Engineer: The target is a Lin0512 family protein from Bacteria, and this may be one domain of it: MLKRYVIELGTGIDQHGQDPTAAAQRAVKDAISRSYLTGMKEILGLKDFNQMVVKVKVAVPYPDKVKTDEVLAPIPFGNKSLEVVEGGLVAEGMTMPELGDAGPEIIMANAAVTVWVEV

The starting binder is an antibody Fv, heavy chain then light chain: VH: QVHLVQSGAEVKEPGSSVTVSCKASGGIFSKFVISWVRQAPGQGLEWMGGIMVGLGYPTSAQRFQGRVTFTADESTTTVYMDLSSLRSDDTAVYYCARRNFGGGGGGGYDDDDDSDSWGQGTLVTVSS VL: EIVMTQSPATLSLSSGERATLSCRASRSILYDLAWYQQKPGQAPRLLIYDASYRATGFSARFAGSGSGTEFTLTISSLQSEDSAIYYCQQDRNLVVYTFGQGTKVEIK

The predicted pose of the binder on its target:
Amino acid sequence: MLKRYVIELGTGIDQHGQDPTAAAQRAVKDAISRSYLTGMKEILGLKDFNQMVVKVKVAVPYPDKVKTDEVLAPIPFGNKSLEVVEGGLVAEGMTMPELGDAGPEIIMANAAVTVWVEV
Amino acid sequence: QVHLVQSGAEVKEPGSSVTVSCKASGGIFSKFVISWVRQAPGQGLEWMGGIMVGLGYPTSAQRFQGRVTFTADESTTTVYMDLSSLRSDDTAVYYCARRNFGGGGGGGYDDDDDSDSWGQGTLVTVSS
Amino acid sequence: EIVMTQSPATLSLSSGERATLSCRASRSILYDLAWYQQKPGQAPRLLIYDASYRATGFSARFAGSGSGTEFTLTISSLQSEDSAIYYCQQDRNLVVYTFGQGTKVEIK
């Protein structure tokens, strides 16, 4: 039986290419880097971290444009799955061509990374 | 500000083992991902592996599997690299580095979150 | 495993010229590309992250671009302090990353 062990939450942006895949992937990176599953190492005691089930949910503008295979790449272990929904935020910024900006929009995504274990 | 201080230079015989320590200060140690990178004289950078400290999750480059071990001691905020069965071509400077993944979400307003931290390097010489 | 290939091996230019350094990944890495500057006797120093974001402490003369498999570092007006070896590095996941072989930039 799978029981939820931990949730990690993250936010990601893309301001240069207005790319929802980039924003989503960065949100996942933020989620897993912000709170590195603190307290799991002694409890899990696992020899094979791929026994964990990792469920990822991302809310992002333009969800139909997300390349789903790219979003999970930051996670190095576990049986991973992804759900992409409409959400996040589109905000207006400045276009700064010297920083590589393609336009003024900033795309913001939110991620929830939930780790489940068999009990 | 995260600072990494490594143990001192070592001279080793072929076939022996070496342990390089990397003491961290600043930040929250259990959140660190520490990578180990070496550089032989006149050569480029070679990633050896690393550890997600909080999980105790180590990964090593395939060429070092069976010879390298990464561990962390949270009480001393120190990460260790143990390399065994040393050969003369293991002579290099060994660096620890902390990965900063403060991606676009929150990191844009805190410049310290957008930088790496590198140790000073540890020269390991394997005599022939 | 992802192989990073840099070109040219050495770039020798006059002060004030534009330097262009190339990095190719053996498979798509999206934007998971960093550039490092290393001067003799020093640890590498992060220059560019996420393909195009400049790290604190580097001049706007440095610009990164690209995605997928092809990436470029440009130095718009080469200065004497820019003489160094530049490495690209993929950071596709949290733990594994690999470096290109480096491009040495020299001032004539």

Where does it sit?

Analyst: On two target helices, one around A22–R34 and one around E70, plus the loops at S35–L37 and P74–F77. Heavy L55 and Y57 cover a greasy patch that includes F49 and F77, and heavy F101 packs on K29 and S33. On the light chain, L30 and Y31 lie against the first helix, while D50 pairs with R26 and R92 with E70. Numbering runs sequentially along each chain. The structures and every reported gain, loss or tie are computational estimates, not measurements.

Engineer: The first mutant combines heavy S30W, light L30E and light Y31T. Heavy S30 makes only slight contact with Y36 and T38. Light L30 packs on Q25 and E70, and light Y31 packs on D19 and A22 and hydrogen-bonds to D19. What happens?

Analyst: It comes out far behind in the prediction, so the start remains the best design so far. The model no longer places the complex with confidence, so new contacts can't be read. One likely factor is that E30 puts a negative charge where L30 lay beside the target's E70.

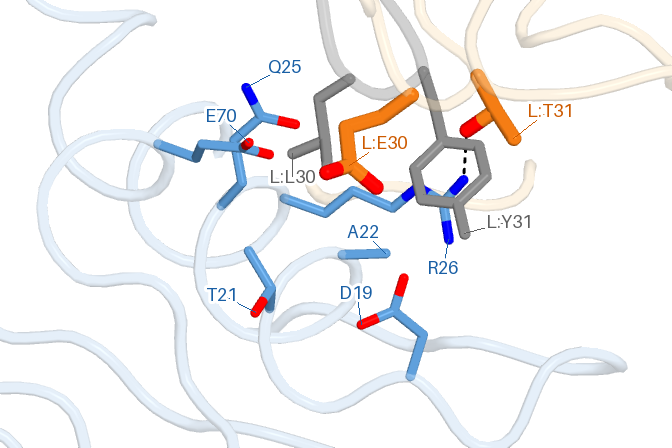
Close-up of light L30E and Y31T near target D19, A22, Q25 and E70, with old side chains gray, new ones orange and the target blue. Dashes in these pictures mark polar contacts in a single prediction; the discussion ignores those that don't recur across predictions.

Engineer: Now heavy S30H, heavy L55M and heavy G106Q. L55 packs on L37, M40, F49 and F77; G106 has no steady contact.

Analyst: Predicted affinity is essentially unchanged, and the edits are not carried forward. H30 gains a hydrogen bond to T38, M55 keeps L37, F49 and F77 but loses M40, and Q106 only grazes I13. Methionine is also greasy, which probably helps it stand in for leucine.

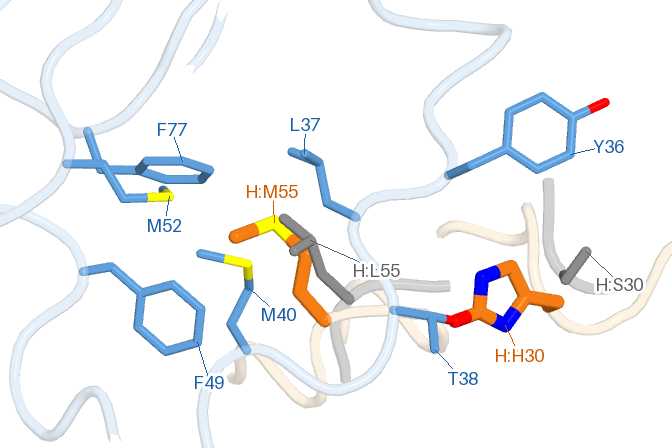
Close-up of heavy L55M and S30H near target Y36, L37, T38, F49 and F77.

Engineer: Next, heavy F101L and Y109D with light D32N. F101 packs on K29 and S33, and its backbone hydrogen-bonds to S33. Y109 touches nothing steadily. D32 has a hydrogen bond to Q25 and a salt bridge with K29.

Analyst: The modelled interaction gets much stronger, and all three edits are carried forward into the best design so far. L101 packs on S33 and Y36, N32 keeps Q25 but gives up the salt bridge, and D109 still touches nothing. Elsewhere, light R27 gains a salt bridge with E70. That may help, but the contacts don't show which edit earns the gain.

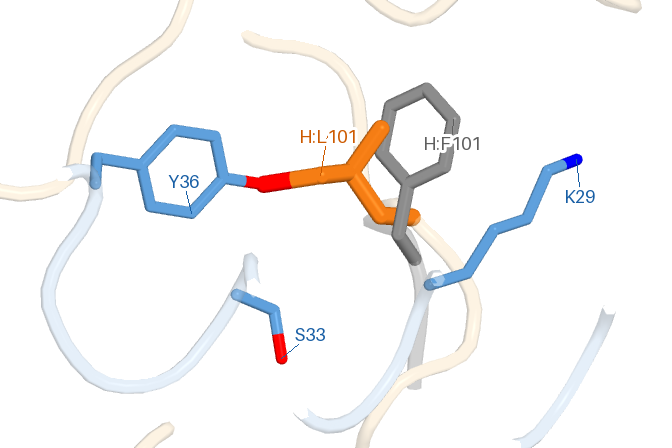
Close-up of heavy F101L near target K29, S33 and Y36.

Engineer: Then three light-chain edits: Y31F, N93S and L94F. Y31 now packs on A22, N93 brushes the A73–P76 stretch, and L94 packs on I32 and P74.

Analyst: This one is a tie, so the best design so far stands. F31 packs on A22 and R26, S93 hydrogen-bonds to the backbone of A73, and F94 adds K29 to its packing. Light V95 loses P76, though. F31 keeps the aromatic ring, which may be why losing the hydroxyl costs little.

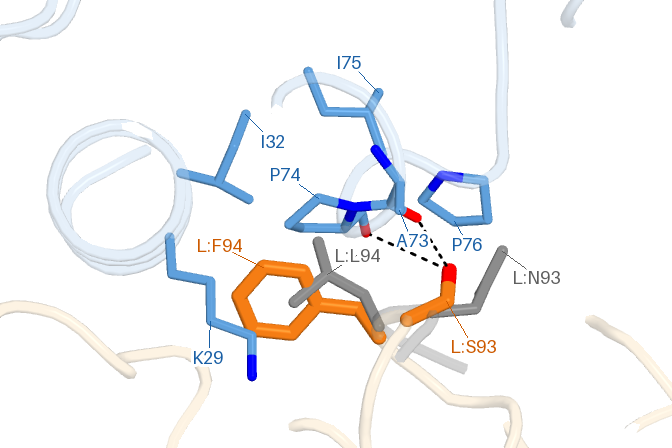
Close-up of light L94F and N93S near target K29, I32, A73, P74 and P76.

Engineer: What about heavy G106N with light L30N and Y31R? G106 grazes T11, L30 packs on Q25, and Y31 packs on A22.

Analyst: Predicted affinity falls sharply, and nothing is kept. N30 touches the helix only lightly, N106 has no steady contact, and R31 sits close to the target's R26. Two positive charges side by side probably repel.

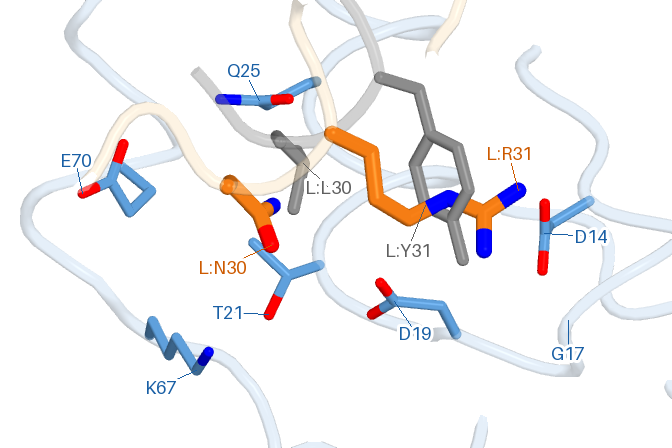
Close-up of light Y31R and L30N near target D19, T21, Q25 and E70.

Engineer: Heavy S30N, light Y31W and light D91Y. S30 packs on T38, Y31 on A22, and D91 brushes K29.

Analyst: This mutant comes out far behind the best design so far, which is unchanged. Locally it looks harmless: N30 hydrogen-bonds to T38, W31 packs on D19 and A22, and Y91 still brushes K29. But light R27 loses its salt bridge with E70 and heavy K31 its packing on S35. Those losses fit the drop without proving its cause.

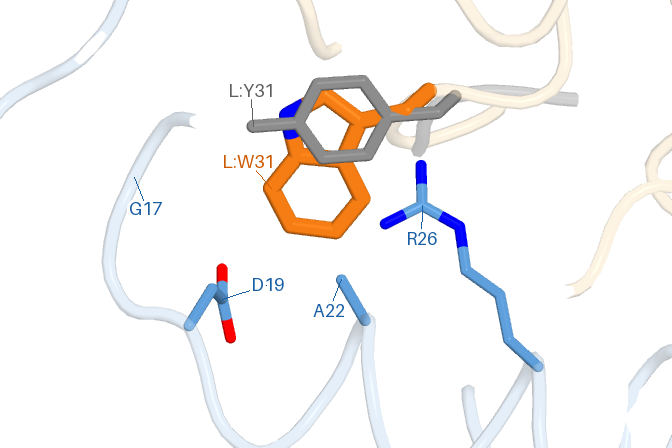
Close-up of light Y31W near target D19, A22 and R26.

Engineer: Light R27S, S28H and L30P. R27 holds the salt bridge with E70, S28 brushes E70, and L30 packs on Q25.

Analyst: The modelled interaction gets much weaker, so these edits are dropped. H28 gains a hydrogen bond to E70 and P30 packs there too, but S27 reaches nothing. Serine has no charge to offer E70, a likely part of the loss.

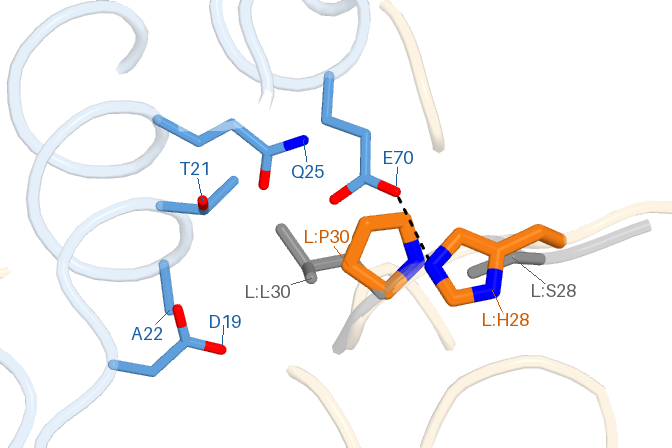
Close-up of light L30P and S28H near target A22, Q25 and E70.

Engineer: Heavy G106R, light D50T and light N93L. G106 grazes T11, D50 has a salt bridge with R26, and N93 brushes A73, P74 and P76.

Analyst: Far behind again in the prediction, with no change to the best design so far. The complex isn't placed confidently, so the new contacts are unknown. T50 can't form a salt bridge with R26, which plausibly contributes.

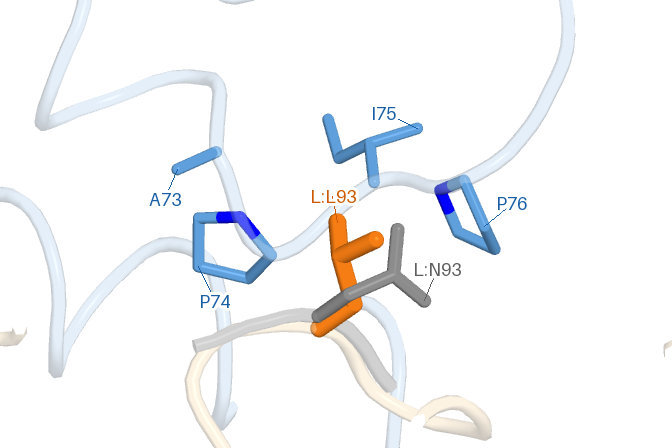
Close-up of light N93L near target A73, P74, I75 and P76.

Engineer: Heavy Y57T, G106T and G107R. Y57 packs on F49, P76 and F77 and hydrogen-bonds to the backbone of P76. The two glycines make only slight contacts, with T11 and R34.

Analyst: Predicted affinity falls, and the edits are left out. T57 hardly reaches F49, T106 makes only light contacts, and R107 lies near the target's R34, like charge to like. Threonine is probably too small to replace tyrosine's packing.

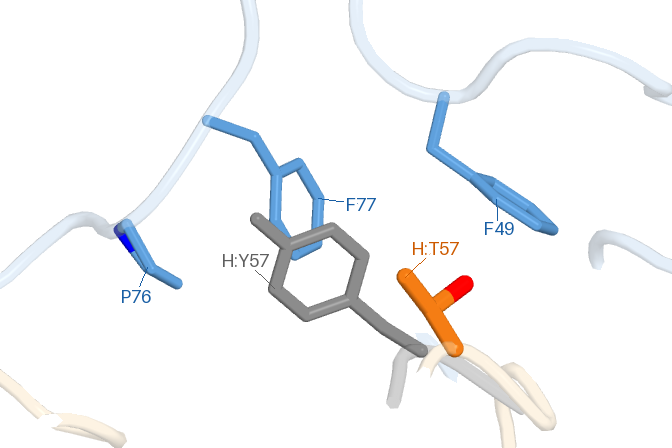
Close-up of heavy Y57T near target F49, P76 and F77.

Engineer: Heavy L55I, P58A and S115L. L55 packs on L37, M40, F49, M52 and F77, P58 brushes F49, and S115 touches nothing.

Analyst: It comes out ahead in the prediction, and all three edits join the best design so far. I55 keeps F49 and F77 and adds L44, while A58 and L115 have no steady contact. Heavy L101 also gains packing on K29 and a backbone hydrogen bond to Y36. Isoleucine keeps the spot greasy, but the contacts don't isolate the source of the gain.

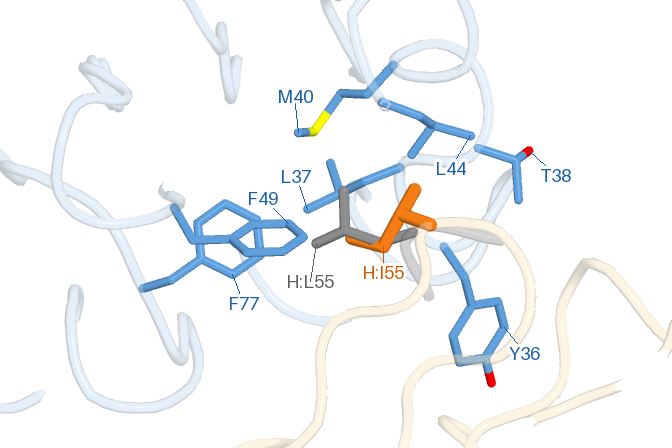
Close-up of heavy L55I near target L37, M40, L44, F49 and F77.

Engineer: Heavy K31P and Y57M, with light Y31E. K31 hydrogen-bonds to the backbone of R34 and packs on S35 and Y36. Y57 and light Y31 touch what they did before.

Analyst: The modelled interaction gets weaker, and the edits are not kept. E31 gains a salt bridge with R26, and M57 still packs on F49 and P76. P31, however, has no steady contact, and M57 loses the hydrogen bond. Proline has no side-chain group to replace lysine's hydrogen bond, a likely part of the cost.

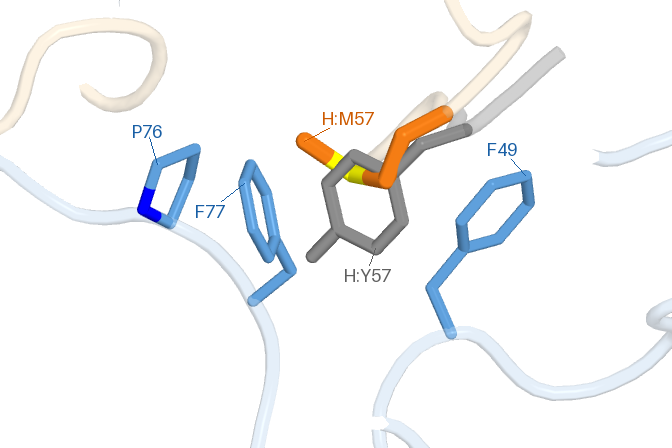
Close-up of heavy Y57M near target F49, P76 and F77.

Engineer: Heavy K31E, light L30T and light R92Y. L30 packs on T21, A22 and Q25. R92 has salt bridges with D69 and E70 and packs on A73.

Analyst: Predicted affinity drops sharply, leaving the best design so far in place. The binder shifts on the target. E31 touches nothing steadily; T30 gains hydrogen bonds to Q25 and E70; Y92 packs on E70 and A73 but has no charge to pair with D69 and E70. That lost pairing probably hurts.

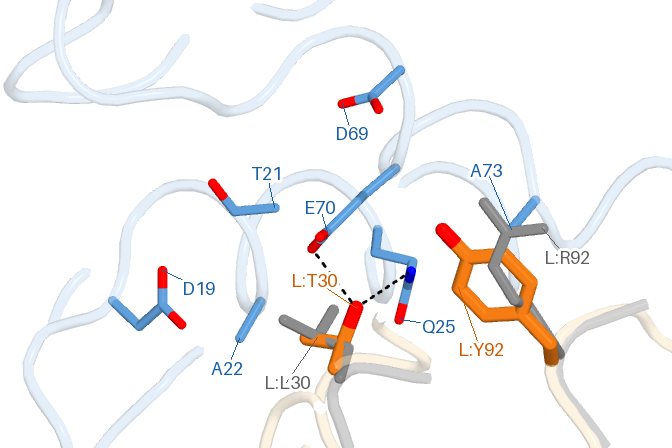
Close-up of light R92Y and L30T near target A22, Q25, D69, E70 and A73.

Engineer: Heavy R99D, N100A and G103L. R99 sits near K29, like charge to like, N100 brushes Y36, and G103 touches nothing.

Analyst: This mutant comes out behind, and its edits go no further. None of the three new residues has a steady contact. Removing R99's positive charge from beside K29 might be expected to help, so the contacts there don't explain the result. Light R27 does lose its salt bridge with D69.

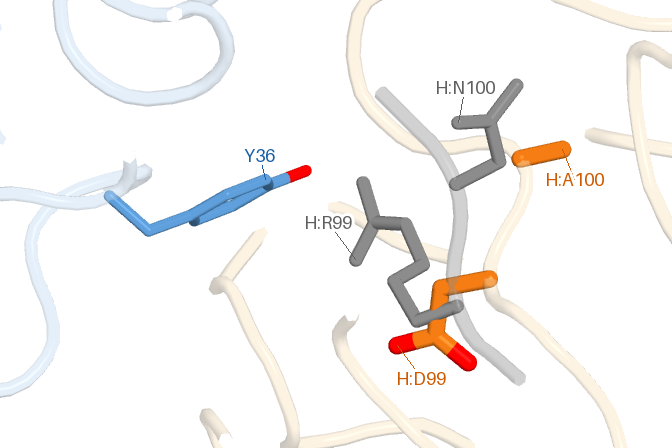
Close-up of heavy R99D and N100A near target Y36.

Engineer: Heavy R99I and G105Y, with light V95I. G105 brushes I13 and R26, and V95 packs on P76.

Analyst: No real change is predicted, and the best design so far stays as it is. Y105 packs on I13, I95 keeps P76, and light D91 regains a salt bridge with K29. Heavy L101 loses its contacts with K29 and Y36, so gains and losses may offset.

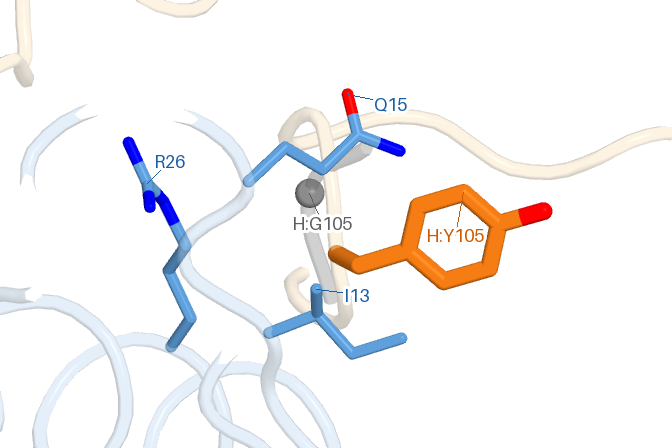
Close-up of heavy G105Y near target I13, Q15 and R26.

Engineer: So which design is the overall best?

Analyst: The one carrying heavy L55I, P58A, F101L, Y109D and S115L with light D32N. It comes out far ahead of the start in the prediction: VH: QVHLVQSGAEVKEPGSSVTVSCKASGGIFSKFVISWVRQAPGQGLEWMGGIMVGIGYATSAQRFQGRVTFTADESTTTVYMDLSSLRSDDTAVYYCARRNLGGGGGGGDDDDDDLDSWGQGTLVTVSS VL: EIVMTQSPATLSLSSGERATLSCRASRSILYNLAWYQQKPGQAPRLLIYDASYRATGFSARFAGSGSGTEFTLTISSLQSEDSAIYYCQQDRNLVVYTFGQGTKVEIK

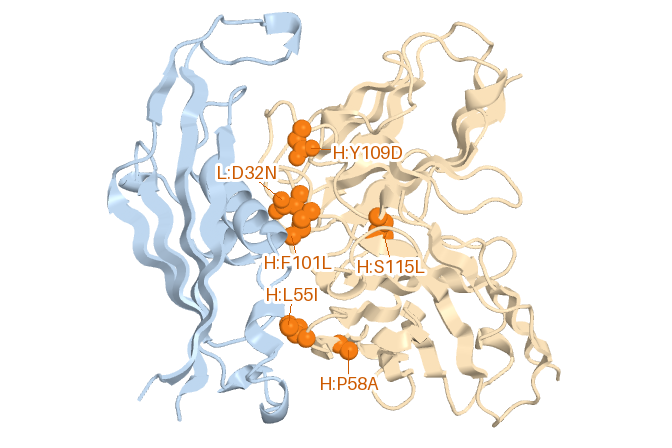
The whole final complex, with the target pale blue, the binder pale orange and side chains that differ from the start as orange spheres.

Engineer: What does this target want from a binder?

Analyst: The predictions favor a greasy side chain at heavy 55, against F49 and F77: leucine, methionine and isoleucine all serve. They favor keeping tyrosine at heavy 57, lysine at heavy 31 and leucine at heavy 101. On the light chain, they favor leucine at 30, and tyrosine or phenylalanine at 31, against the first helix. Arginines at 27 and 92 suit the acidic D69 and E70, and an aspartate at 50 suits R26.

What to avoid is a positive charge near R26 or R34, and polar or acidic swaps at light 30. Bulk at heavy 106 is doubtful too: glutamine ties, while asparagine, threonine and arginine all sit in weaker mutants. Since every mutant combines three edits, these are leanings, not isolated effects.